The target is an ArpU-family phage transcriptional regulator from Erysipelotrichales.

Target sequence: MKGTNTLTFKQKQAVVKSLFKQYHRAKLRLYCLENMNYYPQVSTSVIKETKNQYKKSMAERLNSGIEDKDELKSLISSFEMIIKALSHDSQLIIVNEYVEQKENEWWVDYYSRATYYRLKTRALEEFLFYVNVY

Starting nanobody, numbered sequentially along its chain: EVQLVESGGRLVRTGGSLRLSCAASGFKSYIRYIGWFRQAPGKEREVVAAIDVDDGSTWHADSVKGRFTISRDNAKNTVYLQMNSLKPEDTAVYYCAAGIGDPRREPFYQYWGQGTQVTVSS

Structure prediction before any mutation:
């Protein structure tokens, strides 16, 4: 949390947006691999990494360039586990804005502006905390 | 992709029973609740029951408690709403929805079916 506590609100938004861009790219890559039965896969055993890959941070895994289905599934699952660990209002905000990418102001019928921005700040901080320790 | 398909809505007489089904597919691992909502003509949509897909616990609104029962068949990924002792005020379009967070509040449901009509006649 120390690194994320010094970031501005805009900087936190930019980082989370960038992370979810990579999440969506991973989902698209996995979809393509699962629906192209004739496409040969390059196995990670050919360019083998250690059995200790479970110790890599999420940031390291996002930067490594993943082509293996099992690693893509693991990365996607890590995002979704983090989302499940968030507080209830943080889950709503992260899912609506970054996973489902709902239109701006989806929240105006449910929250005051002050409440929304307070909850969004908390959501970004919670998400970044889990990304940094995972 | 998450898909929810309701079925079972029809015309029934007051005091009758009806079971609605919601076939769910494409669930993401962070989805925790499936709920039944209803919207009567001219009224706001309201949650009537919810089930936690992780531990199976259920919740029912006071207006239907004792008459409606939500349940789930894990093998089929199907959620049911058993409706007994039906009243004319239960007439509504019933929606199945899936979400996370707070199961009693509509904004916490991101995925919705198209609805099934239930009509309770005198």
């Amino acid at each position: 949390m120390k690194g994320t506590n010094t970031l501005t609100f805009k900087q936190k938004q930019a980082v989370v947006k960038s992370l979810f861009k990579q999440y969506h790219r991973a989902k698209l890559r996995l979809y393509c691999l699962e629906n192209m039965n004739y496409y040969p896969q390059v196995s990670t055993s050919v360019i083998k990494e250690t059995k200790n890959q479970y110790k890599k941070s999420m940031a390291e895994r996002l930067n490594s360039g993943i082509e293996d289905k099992d690693e893509l599934k693991s990365l996607i699952s890590s995002f979704e586990m983090i989302i499940k660990a968030l507080s209830h209002d943080s889950q709503l905000i992260i899912v609506n804005e970054y996973v489902e990418q709902k239109e701006n102001e989806w929240w105006v019928d449910y929250y005051s502006r002050a409440t929304y921005y307070r909850l969004k700040t908390r959501a970004l901080e919670e998400f970044l905390f889990y990304v940094n320790v995972y | 992709e998450v898909q929810l398909v309701e079925s079972g809505g029809r015309l029934v007489r007051t005091g009758g029973s009806l079971r609605l089904s919601c076939a769910a597919s494409g669930f993401k691992s962070y989805i925790r609740y499936i709920g039944w909502f209803r919207q009567a003509p001219g009224k706001e949509r309201e949650v009537v029951a919810a089930i936690d897909v992780d531990d199976g616990s259920t919740w029912h609104a006071d207006s239907v408690k004792g008459r409606f029962t939500i349940s789930r068949d894990n093998a089929k990924n199907t959620v049911y709403l058993q409706m007994n002792s039906l009243k004319p005020e239960d007439t509504a379009v019933y929606y199945c929805a899936a979400g996370i967070g707070d199961p009693r509040r509509e904004p916490f449901y991101q995925y919705w079916g198209q609805g099934t009509q239930v009509t309770v006649s005198s």

Every structure and every effect on binding here is computed from a predicted interface rather than measured.

In the starting binder, Y30 of CDR1 rests against target E80, I83 and V95, D54 of CDR2 forms a salt bridge with target K84, and Q110 of CDR3 touches target V95. Is Y30E/D54W/Q110L predicted to be an improvement? No, it is a large step backward, with no reliable pose. Losing the salt bridge or placing an acid near target E80 could hurt, but we cannot separate the mutations.

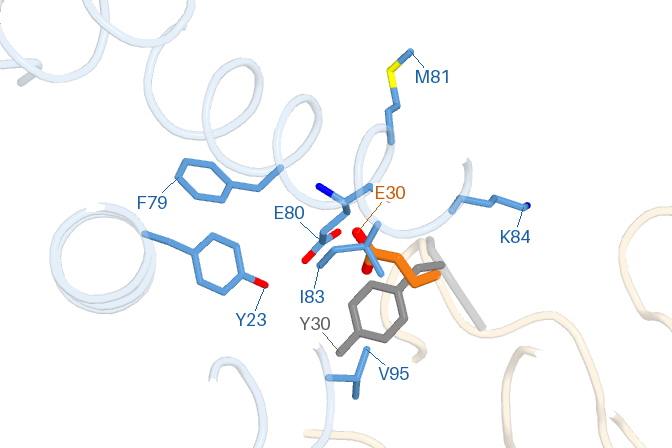
Y30E laid onto the earlier pose near target E80, I83 and V95, with the old side chain gray, the new one orange and target residues blue. Only one of the repeated predictions is pictured each time, with dashes for its possible hydrogen bonds; only those that persist from model to model count as bonds in the text.

Binder Y30 has those same neighbours, while in CDR3, D102 grazes target H88 and P107 lies against target L92 and Y110. Y30I/D102S/P107I: good idea or bad? Bad; predicted binding drops sharply. No dependable pose emerges, so contacts cannot tell us why.

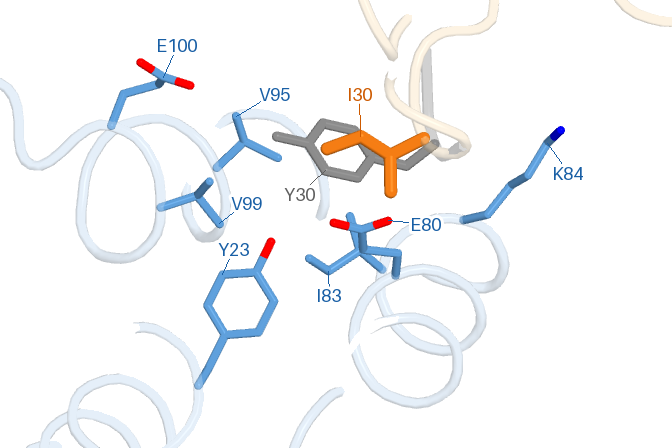
Y30I laid onto the earlier pose, near target E80, I83 and V95.

Binder F108, in CDR3, sits against target H88, D89 and L92. How does F108R alter recognition? Modelled recognition worsens. Arginine keeps L92 and forms a salt bridge with D89, but it leaves H88, and binder G101 loses its backbone hydrogen bond to target Q91. A charge pair apparently cannot replace the ring's fit.

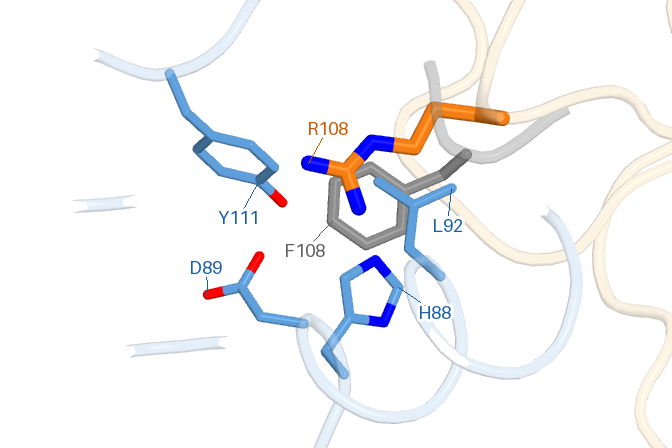
F108R beside target H88, D89 and L92.

Binder S29, in CDR1, makes a hydrogen bond to target E80 and a backbone one to K84. Does S29N leave binding better or worse? Neither; the prediction is about equal. Asparagine bonds to target S77 and holds E80 through packing and a backbone bond. Binder K28 gains contact with E80, while F108 loses target D89. The exchanges seem to cancel, and we keep serine.

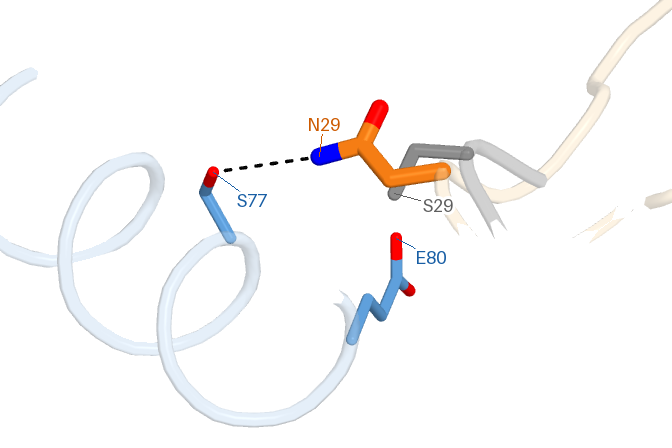
S29N with target S77 and E80.

In CDR1, binder K28 pairs with target E100 but lies near the positive target K27. In CDR3, G101 bonds to target Q91, and Y111 both bonds to and leans on target E100. Would K28N/G101I/Y111H be preferred? No, the working design is expected to bind better. N28 bonds to and touches target E80, I101 meets target H88, Q91 and L92, and H111 retains only the hydrogen bond. The lost Q91 bond may matter, as may binder F108 leaving target H88 and D89, but no mutation can be singled out.

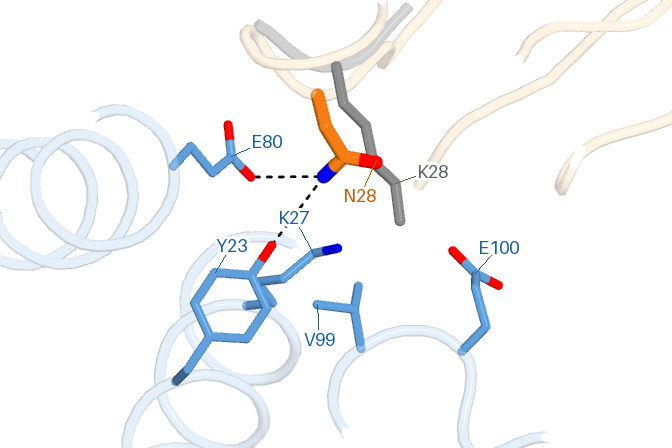
K28N among target K27, E80 and E100.

Return to binder F108, against target H88, D89 and L92. What does F108Y do to binding strength? Computed strength is essentially unaffected, so phenylalanine stays. Tyrosine keeps L92 and hydrogen-bonds to D89, and binder Q110 gains a bond to target N96. The ring probably matters more than the added hydroxyl.

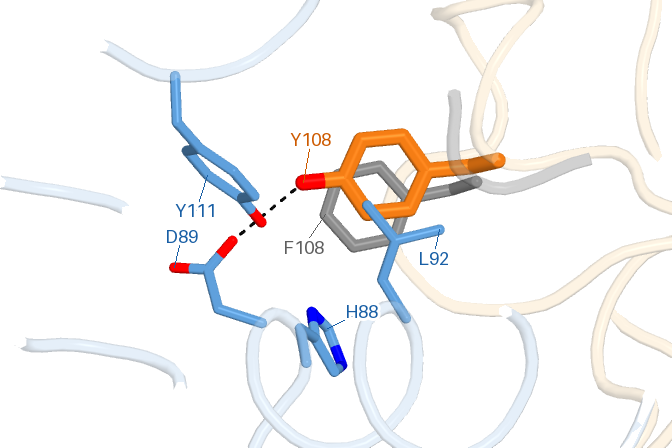
F108Y beside target H88, D89 and L92.

Binder K28 still has its salt bridge to target E100 and its like-charged neighbour, target K27. Is K28Y predicted to improve on the working design? Yes, and we carry it forward. Tyrosine hydrogen-bonds to K27 and lies against target E80 and V99. Relieving repulsion while adding packing plausibly outweighs the lost salt bridge.

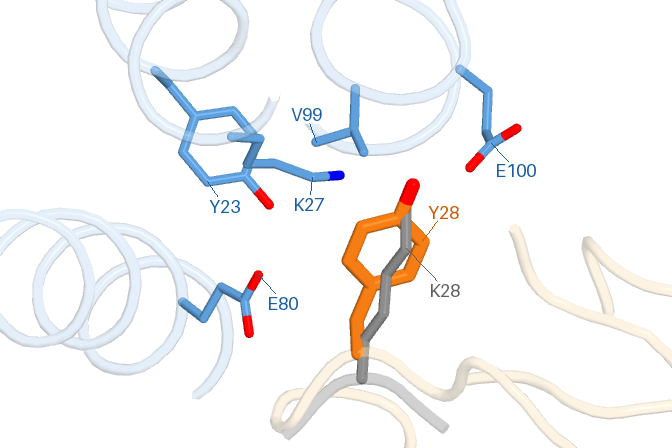
K28Y among target K27, E80, V99 and E100.

Binder Y111 holds target E100 through packing and a hydrogen bond. Is Y111T a good idea or a bad one? A bad one; predicted binding drops. Threonine makes no lasting contact with the target, presumably because it is too short to reach.

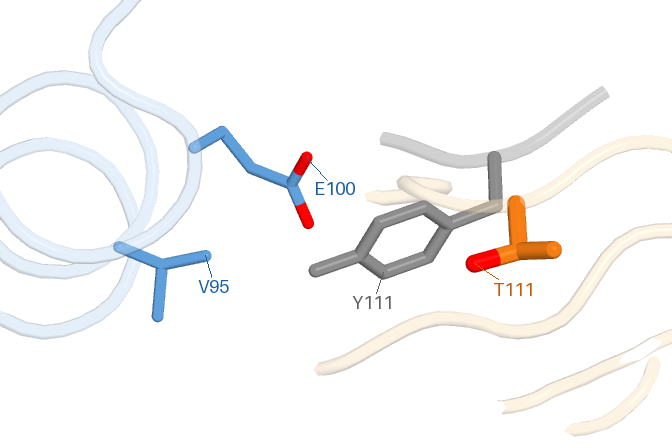
Y111T near target V95 and E100.

Binder Y28 engages target K27, E80 and V99, P107 touches target Y110, and Q110 touches target V95. How does Y28K/P107K/Q110N change recognition? In the prediction, it worsens greatly. K28 again faces a like charge, K107 keeps target Y110, and N110 only brushes the surface. Backbone bonds from binder S29 to target E80 and binder G101 to target Q91 disappear. Undoing K28Y probably contributes, though its share is unknown.

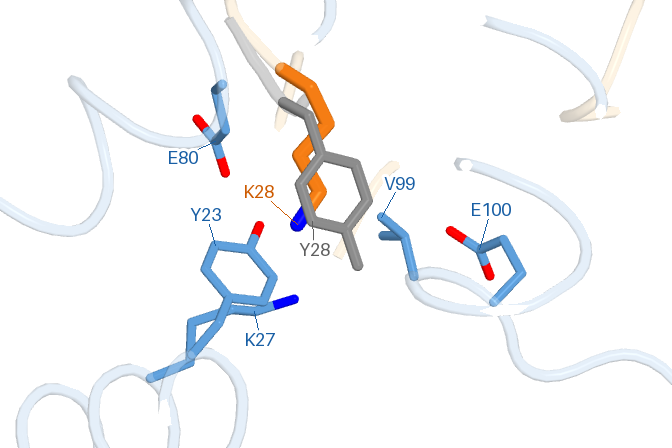
Y28K among target K27, E80 and V99.

Binder Y30 now nestles among target E80, I83, K84 and V95. Does Y30M leave binding better or worse? Far worse, as modelled. Methionine reaches target E80, I83 and V99 but misses K84 and V95, and binder Y28 loses contact with E80. A flexible chain seems a poor substitute for a broad, rigid ring here.

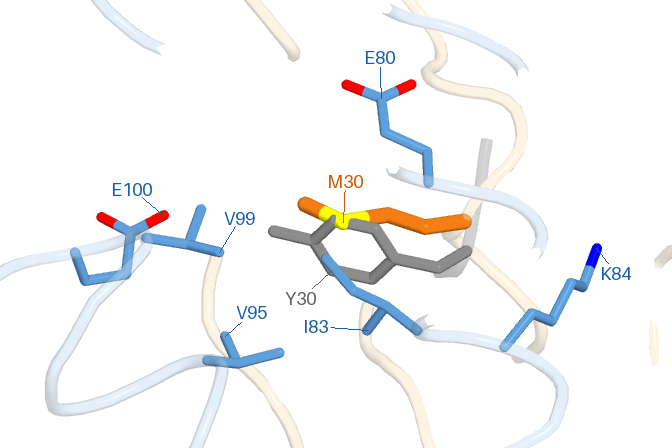
Y30M among target E80, I83, K84, V95 and V99.

Binder I100, in CDR3, rests on target Q91 and V95. Would I100W be preferred for engaging the target? No, the working design is predicted to bind far better. The variant has no trustworthy pose, so it is only an inference that tryptophan is too bulky.

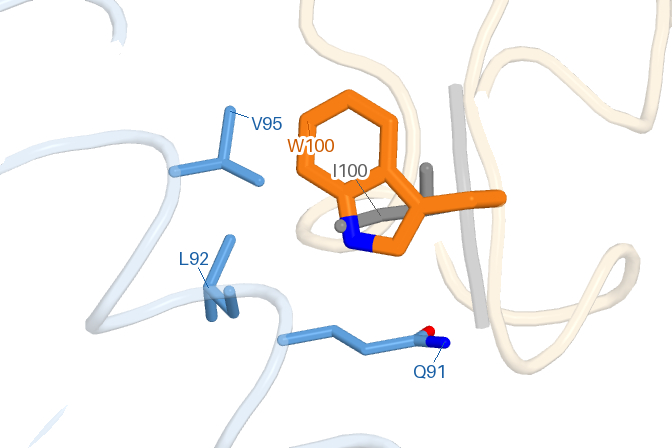
I100W near target Q91, L92 and V95.

Consider binder Y30 in its patch around target I83, G101 bonded to target Q91, and P107 against target Y110. What is the impact of Y30E/G101T/P107I? Computed binding strength falls steeply, and the binder cannot be placed with confidence. Losing the ring at position 30 is a reasonable suspect given Y30M, but the other mutations may also cost something.

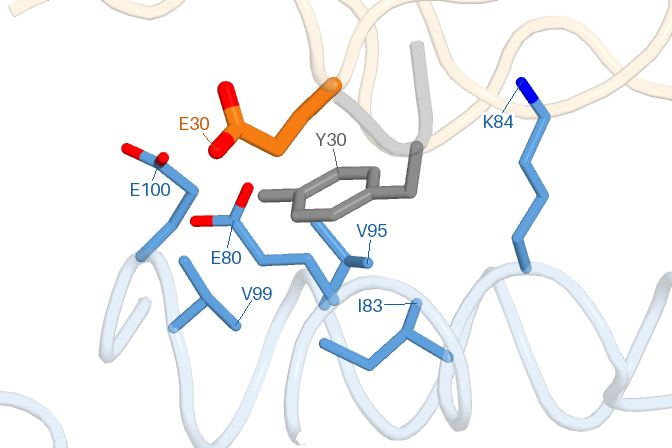
Y30E laid onto the earlier pose, near target E80, I83, K84 and V95.

Binder P107 touches just target Y110. Is P107K alone predicted to be an improvement? Yes, and it joins K28Y in the working design. Lysine lies against both target L92 and Y110. Binder I100 trades target V95 for K84, which binder Y30 releases. With no salt bridge appearing, the gain may come from lysine's long hydrocarbon stem or a freer backbone. Notice that this same mutation was part of Y28K/P107K/Q110N: a poor combination can contain a useful change.

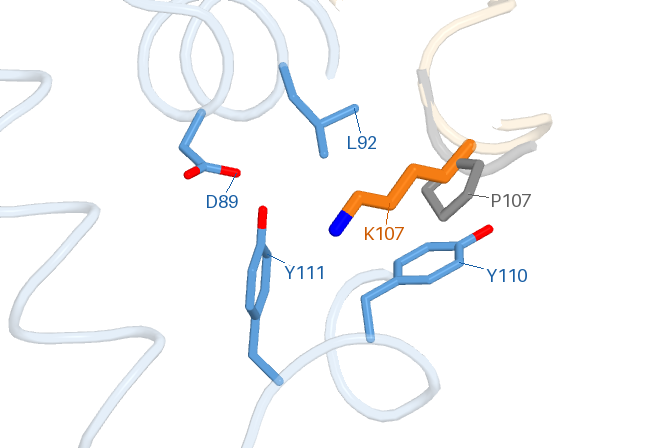
P107K beside target D89, L92 and Y110.

In this setting, binder F108 contacts target H88 and L92. F108Y: good idea or bad? Neither, really; predicted binding holds steady. Tyrosine preserves both contacts and adds a hydrogen bond to target D89, which perhaps only repays the cost of displacing water. We keep phenylalanine.

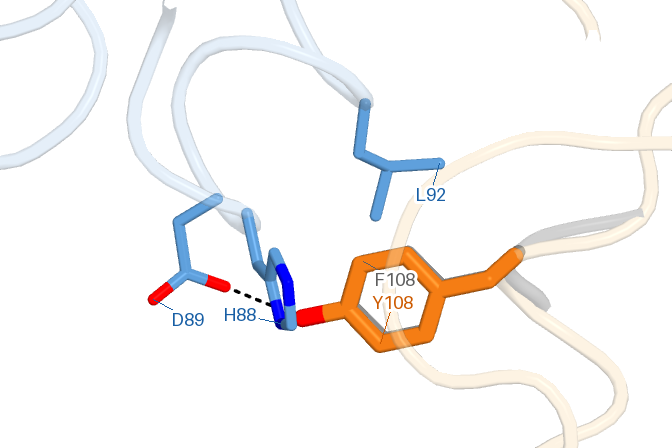
F108Y with target H88, D89 and L92.

Binder Y28 currently lies against target K27, E80 and V99. How does Y28N affect recognition? Modelled recognition worsens. Asparagine hydrogen-bonds to K27 but gives up the packing, suggesting that tyrosine offers more than the removal of a positive charge.

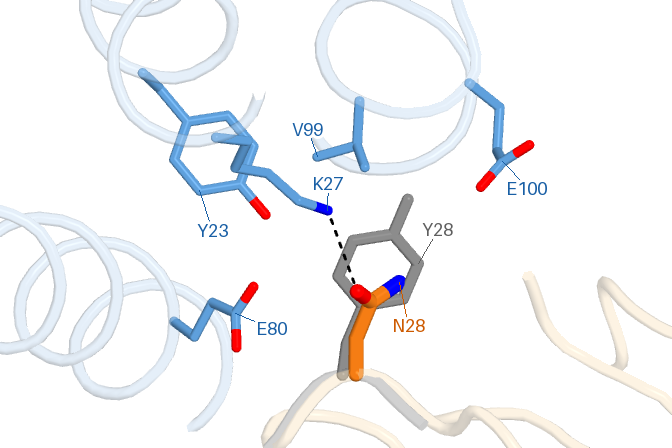
Y28N among target K27, E80 and V99.

Binder Y30 touches target E80, I83, V95 and V99, I100 touches target K84 and Q91, and R105 in CDR3 has no stable partner on the target. Does Y30F/I100V/R105P leave binding better or worse? Better, by prediction, and all three are carried forward. F30 keeps the ring's contacts and adds K84, V100 touches only Q91, and P105 makes no lasting contact. Binder G101 gains a backbone bond to target H88. A better-seated ring, a smaller side chain or a stiffer loop could each help; none is tested alone.

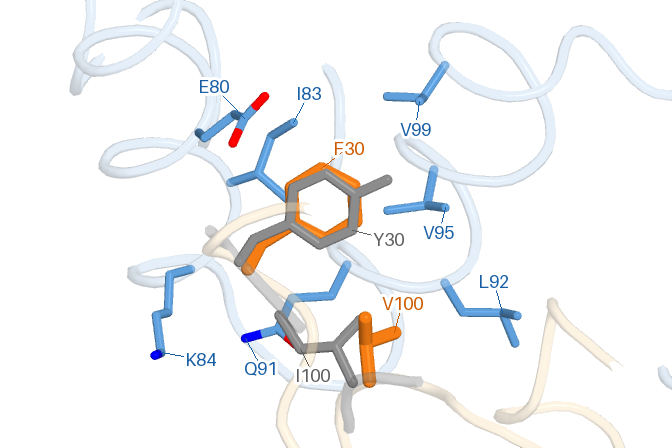
Y30F and I100V among target E80, I83, K84, Q91, V95 and V99.

Binder Q110 rests on target V95 and hydrogen-bonds to N96. What does Q110V do to binding strength? It is expected to stay about the same, so glutamine remains. Valine keeps V95 and loses the bond, while binder K107 gains a salt bridge to target D89, possibly in compensation.

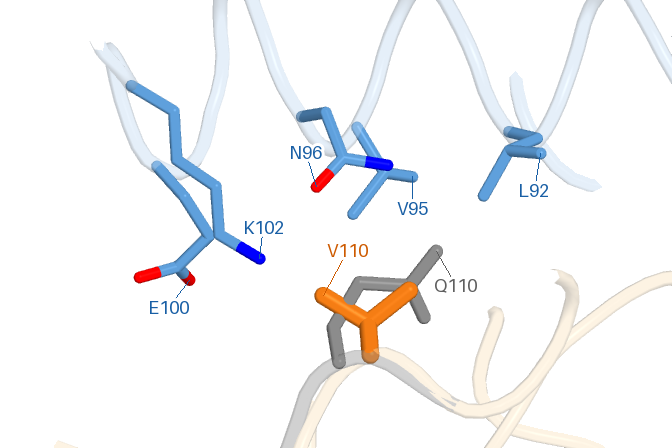
Q110V near target L92, V95 and N96.

The best design overall is K28Y/Y30F/I100V/R105P/P107K, with a confidently modelled interface and far better predicted binding than the start.

Its sequence: EVQLVESGGRLVRTGGSLRLSCAASGFYSFIRYIGWFRQAPGKEREVVAAIDVDDGSTWHADSVKGRFTISRDNAKNTVYLQMNSLKPEDTAVYYCAAGVGDPRPEKFYQYWGQGTQVTVSS

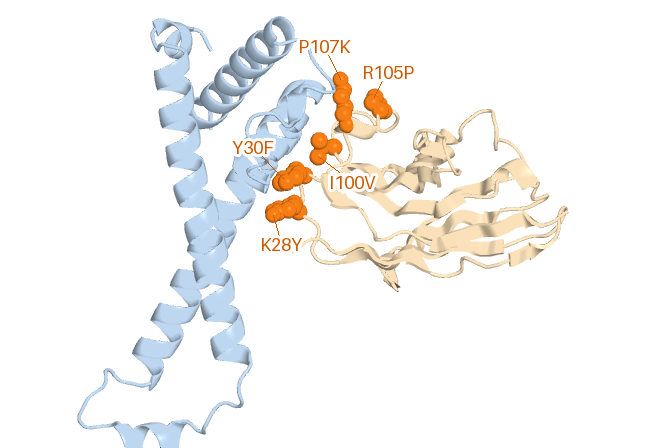
The whole final complex, with the target pale blue, the binder pale orange and side chains that differ from the start as orange spheres.

So what does this target want from a binder? In CDR1, the predictions favor aromatic rings: tyrosine at 28 against target K27, E80 and V99, and phenylalanine or tyrosine at 30 in the helical patch around target I83 and V95. Binder S29 supplies hydrogen bonds, though asparagine does about as well, and D54 pairs with target K84, a contact never tested alone.

In CDR3, they favor a modest branched side chain at 100, lysine over proline at 107 against target L92 and Y110, an aromatic ring at 108 against target H88 and L92, and tyrosine at 111 reaching target E100. Binder G101 provides backbone bonds to target H88 and Q91, while position 110 accepts glutamine or valine.

The predictions discourage a positive charge beside target K27, tryptophan at binder position 100, and giving up the rings at 28, 30, 108 or 111, even when a hydrogen bond or salt bridge comes in exchange.